Engineer: The target is an RNase H1/viroplasmin domain-containing protein from Bacillota: MAKKKIYAVRKGHKTGLFYTWDECKKAVHGYSGAEYKGFLTKEEAEAFLNIGAAKIITNKNSSRQQLV

The starting antibody Fv, with heavy (HC) and light (LC) chains each numbered sequentially, is: VH: EVQLQQSGAEIVRSGASVKLSCAASGFNVGDNFVHWVKQRPEQGLEWIGWILASYGNIAYAPKFQGKATMTADTSSNTAYLQLSRLTSEDTAVYFCNGTQEDEDGETYSYWGQGTTLTVSS VL: DVLMTQTPLSLPVSLGDQASISCRSSQSLVQNDDHIFLEWYLQKPGQSPKLLIYKASDRASGVPDRFSGSGSGTDFTLKISRVEAEDLGVYYCFQDLKIPPTFGGGTKLEIK

Modelled complex:
Amino acid sequence: MAKKKIYAVRKGHKTGLFYTWDECKKAVHGYSGAEYKGFLTKEEAEAFLNIGAAKIITNKNSSRQQLV
Amino acid sequence: EVQLQQSGAEIVRSGASVKLSCAASGFNVGDNFVHWVKQRPEQGLEWIGWILASYGNIAYAPKFQGKATMTADTSSNTAYLQLSRLTSEDTAVYFCNGTQEDEDGETYSYWGQGTTLTVSS
Amino acid sequence: DVLMTQTPLSLPVSLGDQASISCRSSQSLVQNDDHIFLEWYLQKPGQSPKLLIYKASDRASGVPDRFSGSGSGTDFTLKISRVEAEDLGVYYCFQDLKIPPTFGGGTKLEIK
Repeated sequence: MAKKKIYAVRKGHKTGLFYTWDECKKAVHGYSGAEYKGFLTKEEAEAFLNIGAAKIITNKNSSRQQLV
Repeated sequence: EVQLQQSGAEIVRSGASVKLSCAASGFNVGDNFVHWVKQRPEQGLEWIGWILASYGNIAYAPKFQGKATMTADTSSNTAYLQLSRLTSEDTAVYFCNGTQEDEDGETYSYWGQGTTLTVSS
Repeated sequence: DVLMTQTPLSLPVSLGDQASISCRSSQSLVQNDDHIFLEWYLQKPGQSPKLLIYKASDRASGVPDRFSGSGSGTDFTLKISRVEAEDLGVYYCFQDLKIPPTFGGGTKLEIK
């Protein structure tokens, strides 16, 4: 049984965290130079978005999946 | 139950245009990828393009840029494929295909019954 | 474009035989997370294609367990452990990792 992943998109039609591949695919498919990666934990995904382990994502810009 | 109902067979003159439809029920055309696929008589499957209306995104295979135009009407839940400047090369069956994944990553792929287009000289 | 090469082009079998179909891609279909962007479809005579396998090895809903997919990277195989009459038709592999998505040329499974 494959573990569910959380996807972090740095560059795409939309950026941020996505909790299914379906939603991540919508955010990156067809985008030239897309940058994204799947992670087993939210903490790892958030670190990928900030490029540094010390970065803090504010609650106002939560990593919730967003439509358009 | 998901159904993709395609428009009826067409016989169209060379040089003209045609617009094929794919009406969905149980599947949201606006929120999901809708693909179009061509199959010439006794030949394999060719991918034409996909449309993702919620993002305003469209992709075409290079062979079909300038030939095919895909649109979607979210109020009628219907996808369209327009083919222009028809030639005998366009005689084929055209399928619409809707795809989605559930929360567990299972892929669902739904196909219309196909529309036969015959281009007469 | 990713070229998808299927072998054999035609596969005559007797009912109850095992069948094996190969698909080779010109580029890897595995992304960063070991997800494999390879699907198998069956098109029965006079019908639309139907999804059999996704992610190279996962059976779609309602597909009998006599169908199995395997492989990673560029080399993929579809096996049917005991061919039944309802299995005849044309099998296609399909990749949707690179744009444009591409189909293999097809393998016709014939009952003989």

Analyst: All structures and binding effects here come from prediction, not laboratory measurement.

Engineer: What does HC F33->Q do?

Analyst: The modelled interaction gets much weaker. In CDR-H1, the phenylalanine lies against target helix residues K25 and K26 and loop residue H29. With glutamine, the complex has no reliable placement. A polar amide probably cannot replace a broad ring against lysine carbons and a histidine.

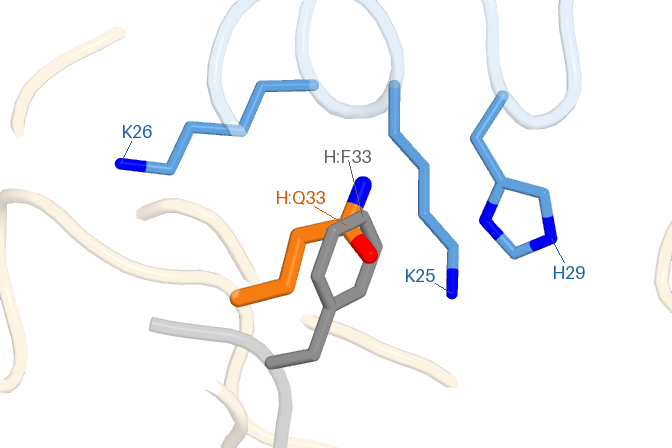
HC F33->Q beside target K25, K26 and H29, with the old side chain gray, the new one orange and target residues blue. These views use one predicted model apiece and draw its polar contacts as dashes; the text counts only contacts that most of the models share.

Engineer: How about LC H35->L with LC F37->I?

Analyst: The pair is expected to reduce affinity. Both CDR-L1 rings touch target W21, as do their replacements, and LC L35 also reaches target Y7. However, HC Y55 loses target A27, among other shifts. Rings may suit the tryptophan better than branched chains, though neither substitution is isolated.

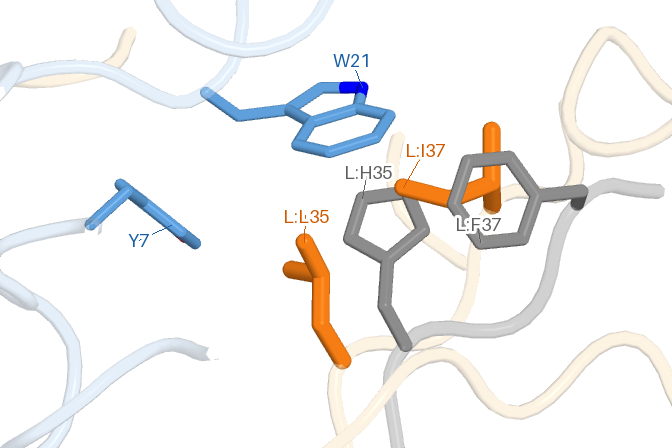
LC H35->L and LC F37->I near target Y7 and W21.

Engineer: And HC E101->I, in CDR-H3?

Analyst: The predicted effect is positive, making this the incumbent. Glutamate rests against target D22 and hydrogen-bonds to it through the backbone. Isoleucine gives up that bond but touches both target W21 and D22. Removing an acid from beside an aspartate while covering a tryptophan plausibly explains the gain.

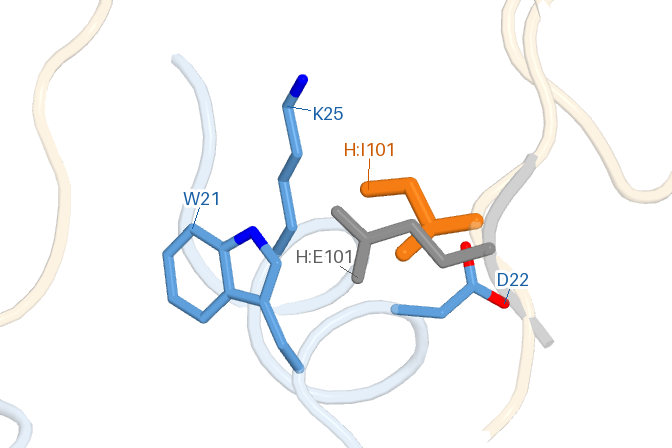
HC E101->I with target W21, D22 and K25.

Engineer: What happens with HC D104->G?

Analyst: It is expected to hurt. This CDR-H3 aspartate forms a salt bridge with target loop residue K4, whereas glycine makes no lasting contact. The lost charge pair is the likely cost, perhaps along with a floppier loop.

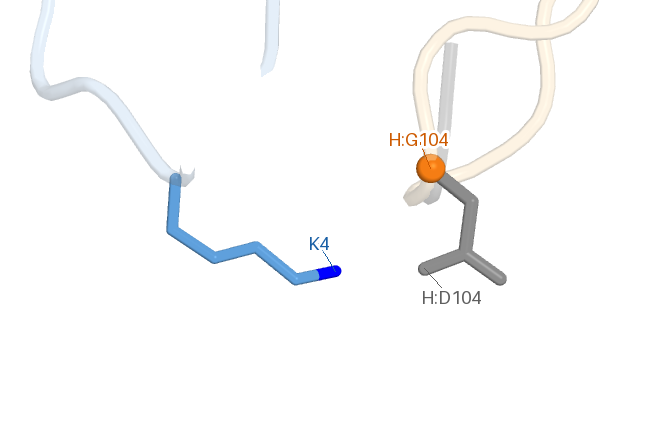
HC D104->G near target K4.

Engineer: Suppose we make LC D96->N, in CDR-L3.

Analyst: The calculation strongly disfavors it. The aspartate makes a salt bridge to target K25 and holds target H29 through side-chain and backbone hydrogen bonds. Asparagine is nearly the same shape, yet no dependable binding mode emerges, suggesting that the charge matters.

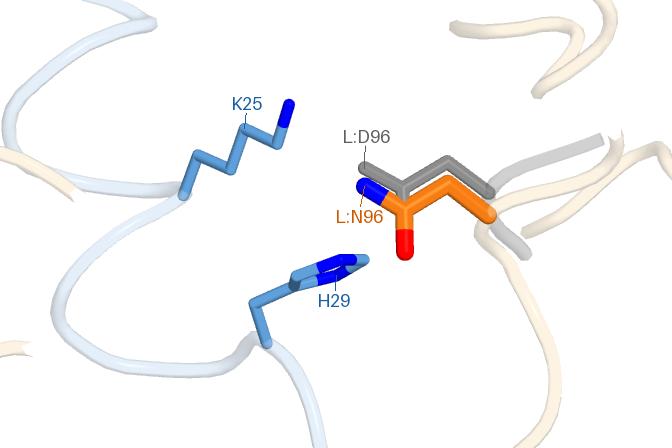
LC D96->N with target K25 and H29.

Engineer: What about HC Q100->F plus HC I101->Y?

Analyst: The predicted effect is strongly negative. Tyrosine keeps target W21 and D22 and adds hydrogen bonds to D22 and K25. HC position 100 goes from no regular contact to grazing target D22. Meanwhile, HC N57 and LC D96 each lose a hydrogen bond to target H29. The paired rings may displace the interface, but this variant cannot apportion blame.

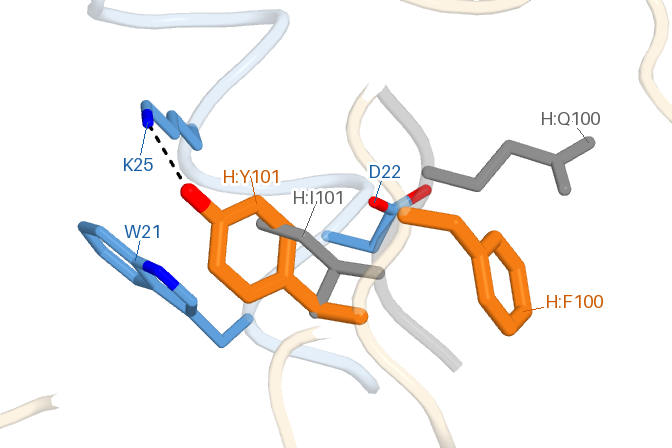
HC Q100->F and HC I101->Y by target W21, D22 and K25.

Engineer: How does LC N32->G with LC D96->Y fare?

Analyst: It is expected to reduce affinity sharply, and the docking becomes uncertain. LC N32 only brushes target Y36, while LC D96 secures target K25 and H29. Given the asparagine result, losing that acid seems sufficient explanation, although glycine may contribute.

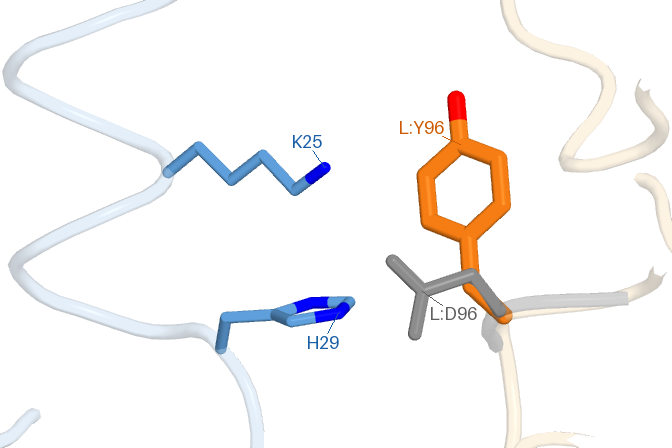
LC D96->Y near target K25 and H29, with the variant overlaid on the earlier design's pose.

Engineer: And HC F33->Q combined with LC D34->N?

Analyst: The modelled interaction gets far weaker, with no trustworthy arrangement of the complex. The pair removes the ring against target K26 and H29 and the CDR-L1 charge paired with target K5. The HC substitution is already very damaging alone, so we learn little about the LC one.

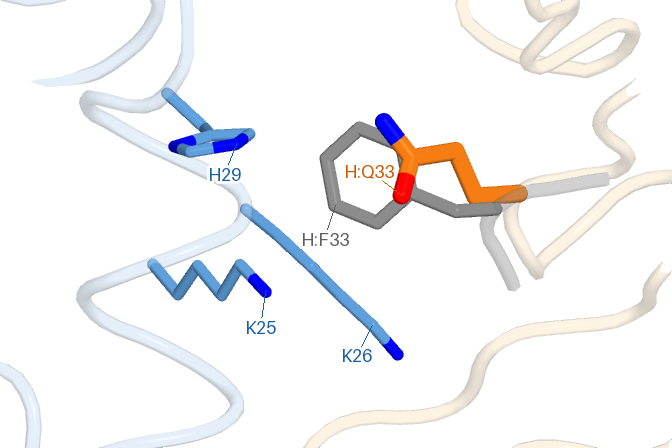
HC F33->Q near target K25, K26 and H29, with the variant overlaid on the earlier design's pose.

Engineer: What comes of HC I101->Y with HC T107->L?

Analyst: This is expected to enhance affinity, and both substitutions enter the incumbent. Tyrosine extends isoleucine's coverage of target W21 and D22 to K25, and its backbone hydrogen-bonds to D22. HC position 107 stays off the target with either residue. The larger ring plausibly helps, though an indirect leucine effect is possible. This also casts suspicion on HC F100 in the earlier pairing.

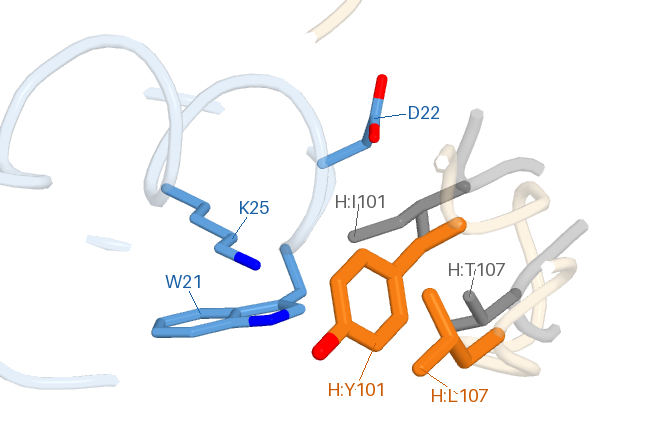
HC I101->Y and HC T107->L, with target W21, D22 and K25.

Engineer: Then HC G30->Y together with LC D34->E?

Analyst: The calculation favors the pair, which becomes the incumbent. The longer glutamate keeps the salt bridge to target K5 and reaches a target strand, touching Y36 and K37 and hydrogen-bonding to the G38 backbone. Neither glycine nor tyrosine at HC 30, in CDR-H1, has a persistent target contact. Still, new contacts alone cannot establish which substitution matters.

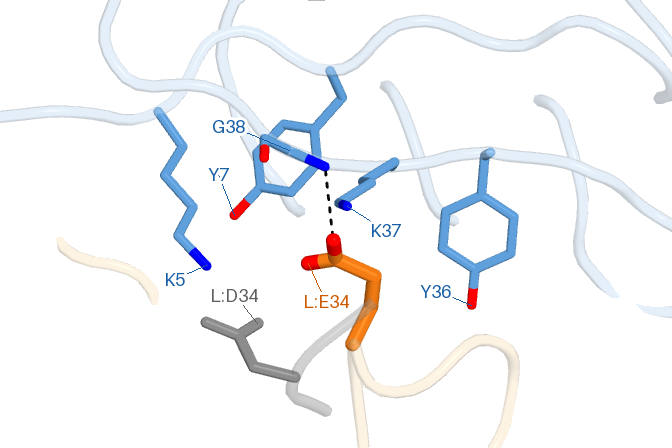
LC D34->E with target K5, Y7, Y36, K37 and G38.

Engineer: What if we make HC Y101->D and HC E103->D?

Analyst: The predicted effect is negative. HC D101 gains a salt bridge to target K25 but puts like charges together at target D22, and LC D96 loses its own bridge to K25. At HC 103, glutamate's salt bridge and backbone hydrogen bond to target K4 give way to faint contact with target T20. Either change could be costly.

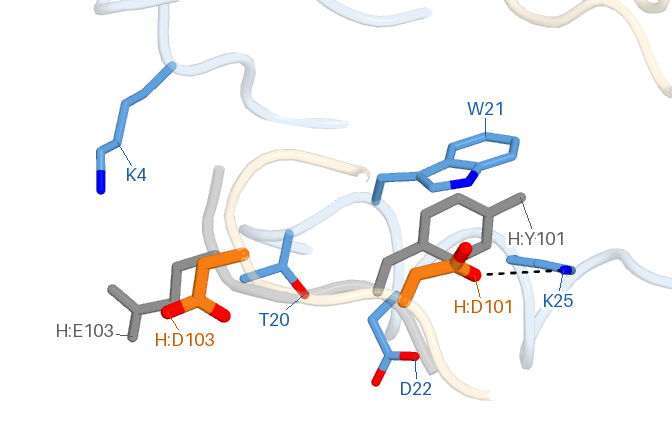
HC Y101->D and HC E103->D among target K4, T20, W21, D22 and K25.

Engineer: How about LC E34->D and LC D96->S?

Analyst: They are expected to hurt badly. LC D34 retains the links to target K5 and G38 but leaves Y36 and K37. Serine keeps only a backbone hydrogen bond to target H29 and loses the K25 salt bridge. That loss is the likelier cause, matching the other LC D96 replacements.

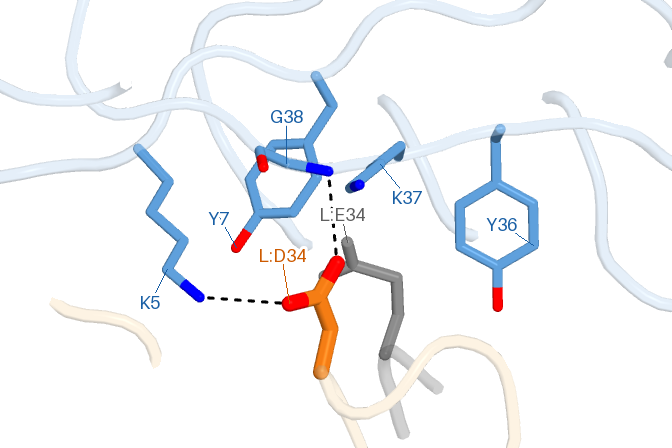
LC E34->D beside target K5, Y7, Y36, K37 and G38.

Engineer: And LC V30->L with LC E34->D?

Analyst: Predicted affinity is about the same, so the incumbent stays. LC position 30 does not engage the target either way. Aspartate again holds target K5 and G38 without Y36 and K37, and LC Q31 loses its hydrogen bond to Y36. Those contacts seem dispensable here, which further implicates serine in the previous variant.

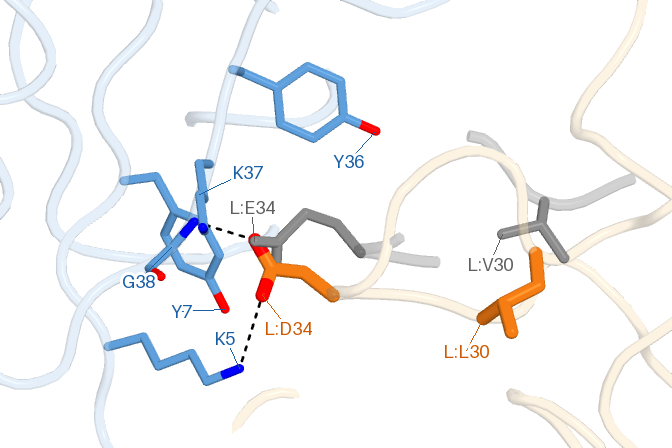
LC V30->L and LC E34->D, with target K5, Y7, Y36, K37 and G38.

Engineer: What does HC E103->Y do?

Analyst: The predicted effect is neutral, and it is not adopted. Tyrosine gives up the salt bridge to target K4 but keeps the backbone hydrogen bond and lies against target K4 and T20. Surface contact apparently compensates for the charge pair.

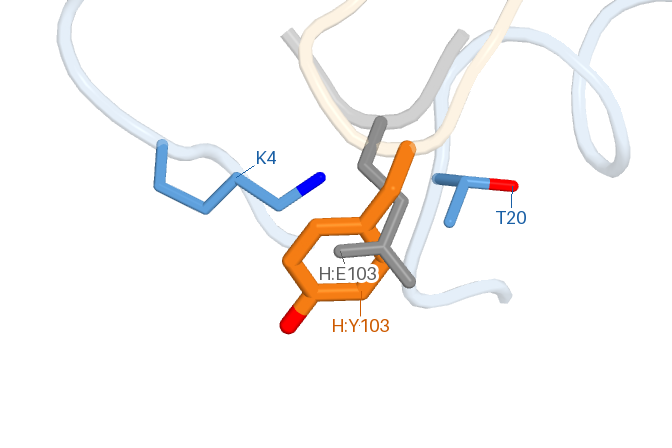
HC E103->Y next to target K4 and T20.

Engineer: And HC Y101->R?

Analyst: The modelled interaction gets much weaker. Arginine still touches target W21 and D22, but loses tyrosine's backbone hydrogen bond and brings positive charge near target K25. LC H35 also loses its hydrogen bond to target W21. Repulsion from the lysine probably outweighs any attraction to the aspartate.

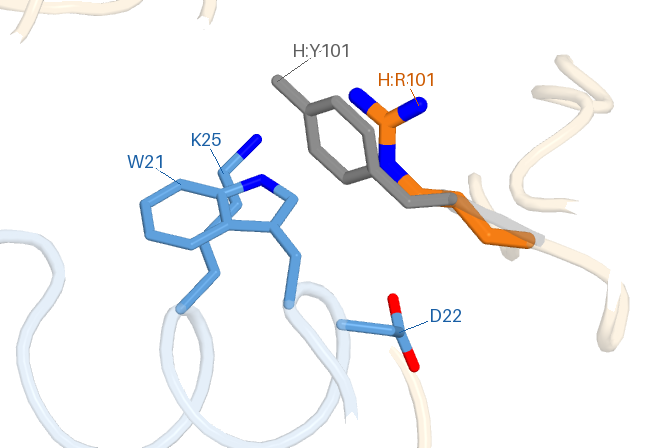
HC Y101->R with target W21, D22 and K25.

Engineer: What about HC L52->H plus HC D104->E?

Analyst: The calculation disfavors them. In CDR-H2, histidine touches target K26 as leucine does, and HC N32 gains a hydrogen bond to that lysine. HC E104, however, loses aspartate's salt bridge to target K4 despite having the same charge. That echoes the glycine result, though histidine may share responsibility.

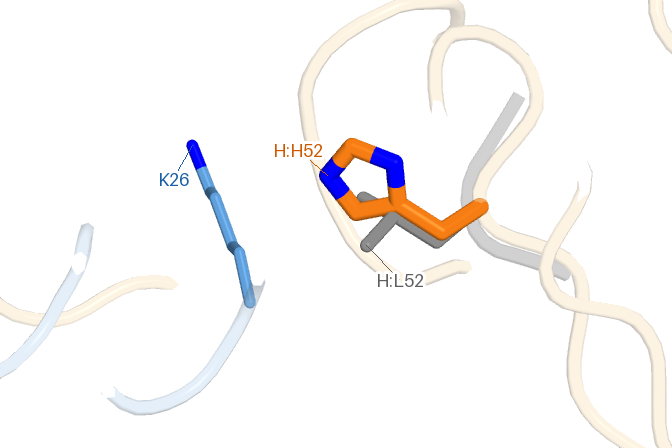
HC L52->H against target K26.

Engineer: Suppose we combine HC Y101->E with LC E34->D.

Analyst: That is expected to reduce affinity greatly. HC E101 hydrogen-bonds to target W21 and pairs with target K25, but replaces the ring with a negative charge beside target D22. LC D34 keeps only its bridge to target K5. Since that shortening is tolerated alongside LC L30, the acid at HC 101 is the likelier problem.

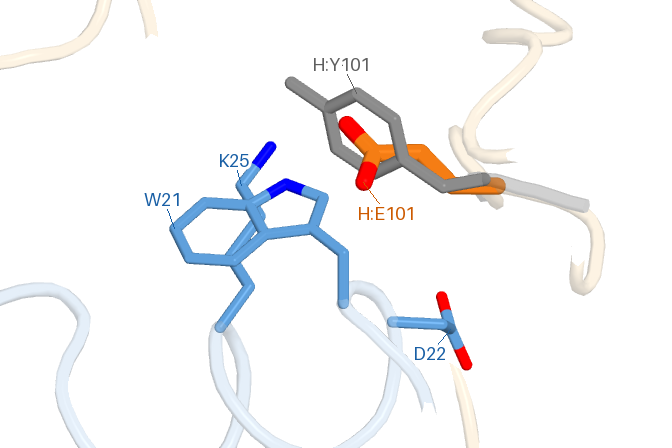
HC Y101->E by target W21, D22 and K25.

Engineer: And LC E34->D alone?

Analyst: The modelled interaction is essentially unchanged, and the incumbent keeps glutamate. Here aspartate sustains none of the contacts with target K5, Y36, K37 or G38, while HC F33 regains target K25. Glutamate's extra reach therefore seems to add little. This points to HC Y30 as a source of their joint gain, although the contacts do not explain how.

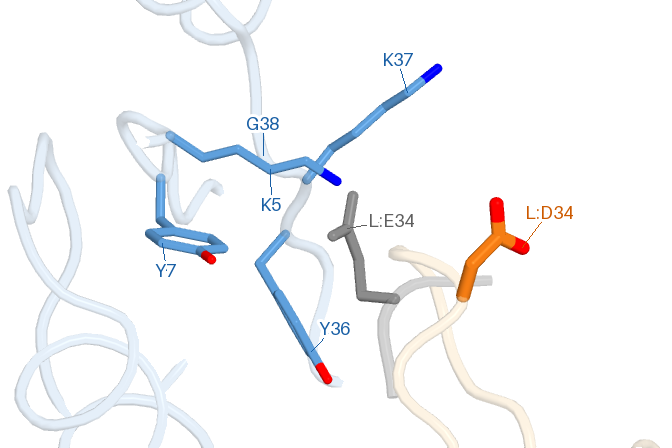
LC E34->D with target K5, Y7, Y36, K37 and G38.

Engineer: Which design is best overall?

Analyst: The incumbent, carrying HC G30->Y, HC E101->Y, HC T107->L and LC D34->E. Its interface is confidently modelled, and it is predicted to bind far more strongly than the start: VH: EVQLQQSGAEIVRSGASVKLSCAASGFNVYDNFVHWVKQRPEQGLEWIGWILASYGNIAYAPKFQGKATMTADTSSNTAYLQLSRLTSEDTAVYFCNGTQYDEDGELYSYWGQGTTLTVSS VL: DVLMTQTPLSLPVSLGDQASISCRSSQSLVQNDEHIFLEWYLQKPGQSPKLLIYKASDRASGVPDRFSGSGSGTDFTLKISRVEAEDLGVYYCFQDLKIPPTFGGGTKLEIK

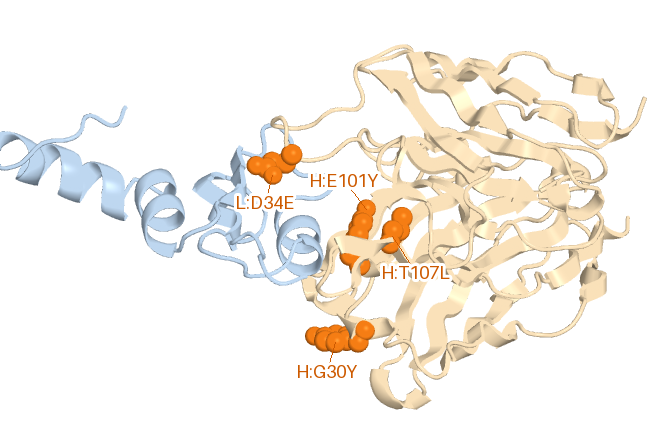
The whole final complex, with the target pale blue, the binder pale orange and side chains that differ from the start as orange spheres.

Engineer: What does this target want from a binder?

Analyst: The predictions favor a close fit around the target's W21 to K26 helical stretch and neighboring H29. They favor an aromatic ring at HC 33 against target K26 and H29, and aspartate at LC 96 holding target K25 and H29. HC 101 prefers an uncharged, substantial side chain, tyrosine or isoleucine, over target W21. With target D22 and K25 both nearby, either charge there appears to meet repulsion.

They also favor aspartate at HC 104 for target K4 and, less certainly, the rings at LC 35 and 37 against target W21. HC Y30 and HC L107 are worth retaining, though neither has a steady contact. There is latitude at HC 103, for glutamate or tyrosine, and at LC 34, for either acid.

The calculations argue against glutamine at HC 33, neutralizing LC 96, charging HC 101, or placing rings at both HC 100 and 101. Extra contacts alone do not ensure a better prediction, especially when existing ones are disturbed.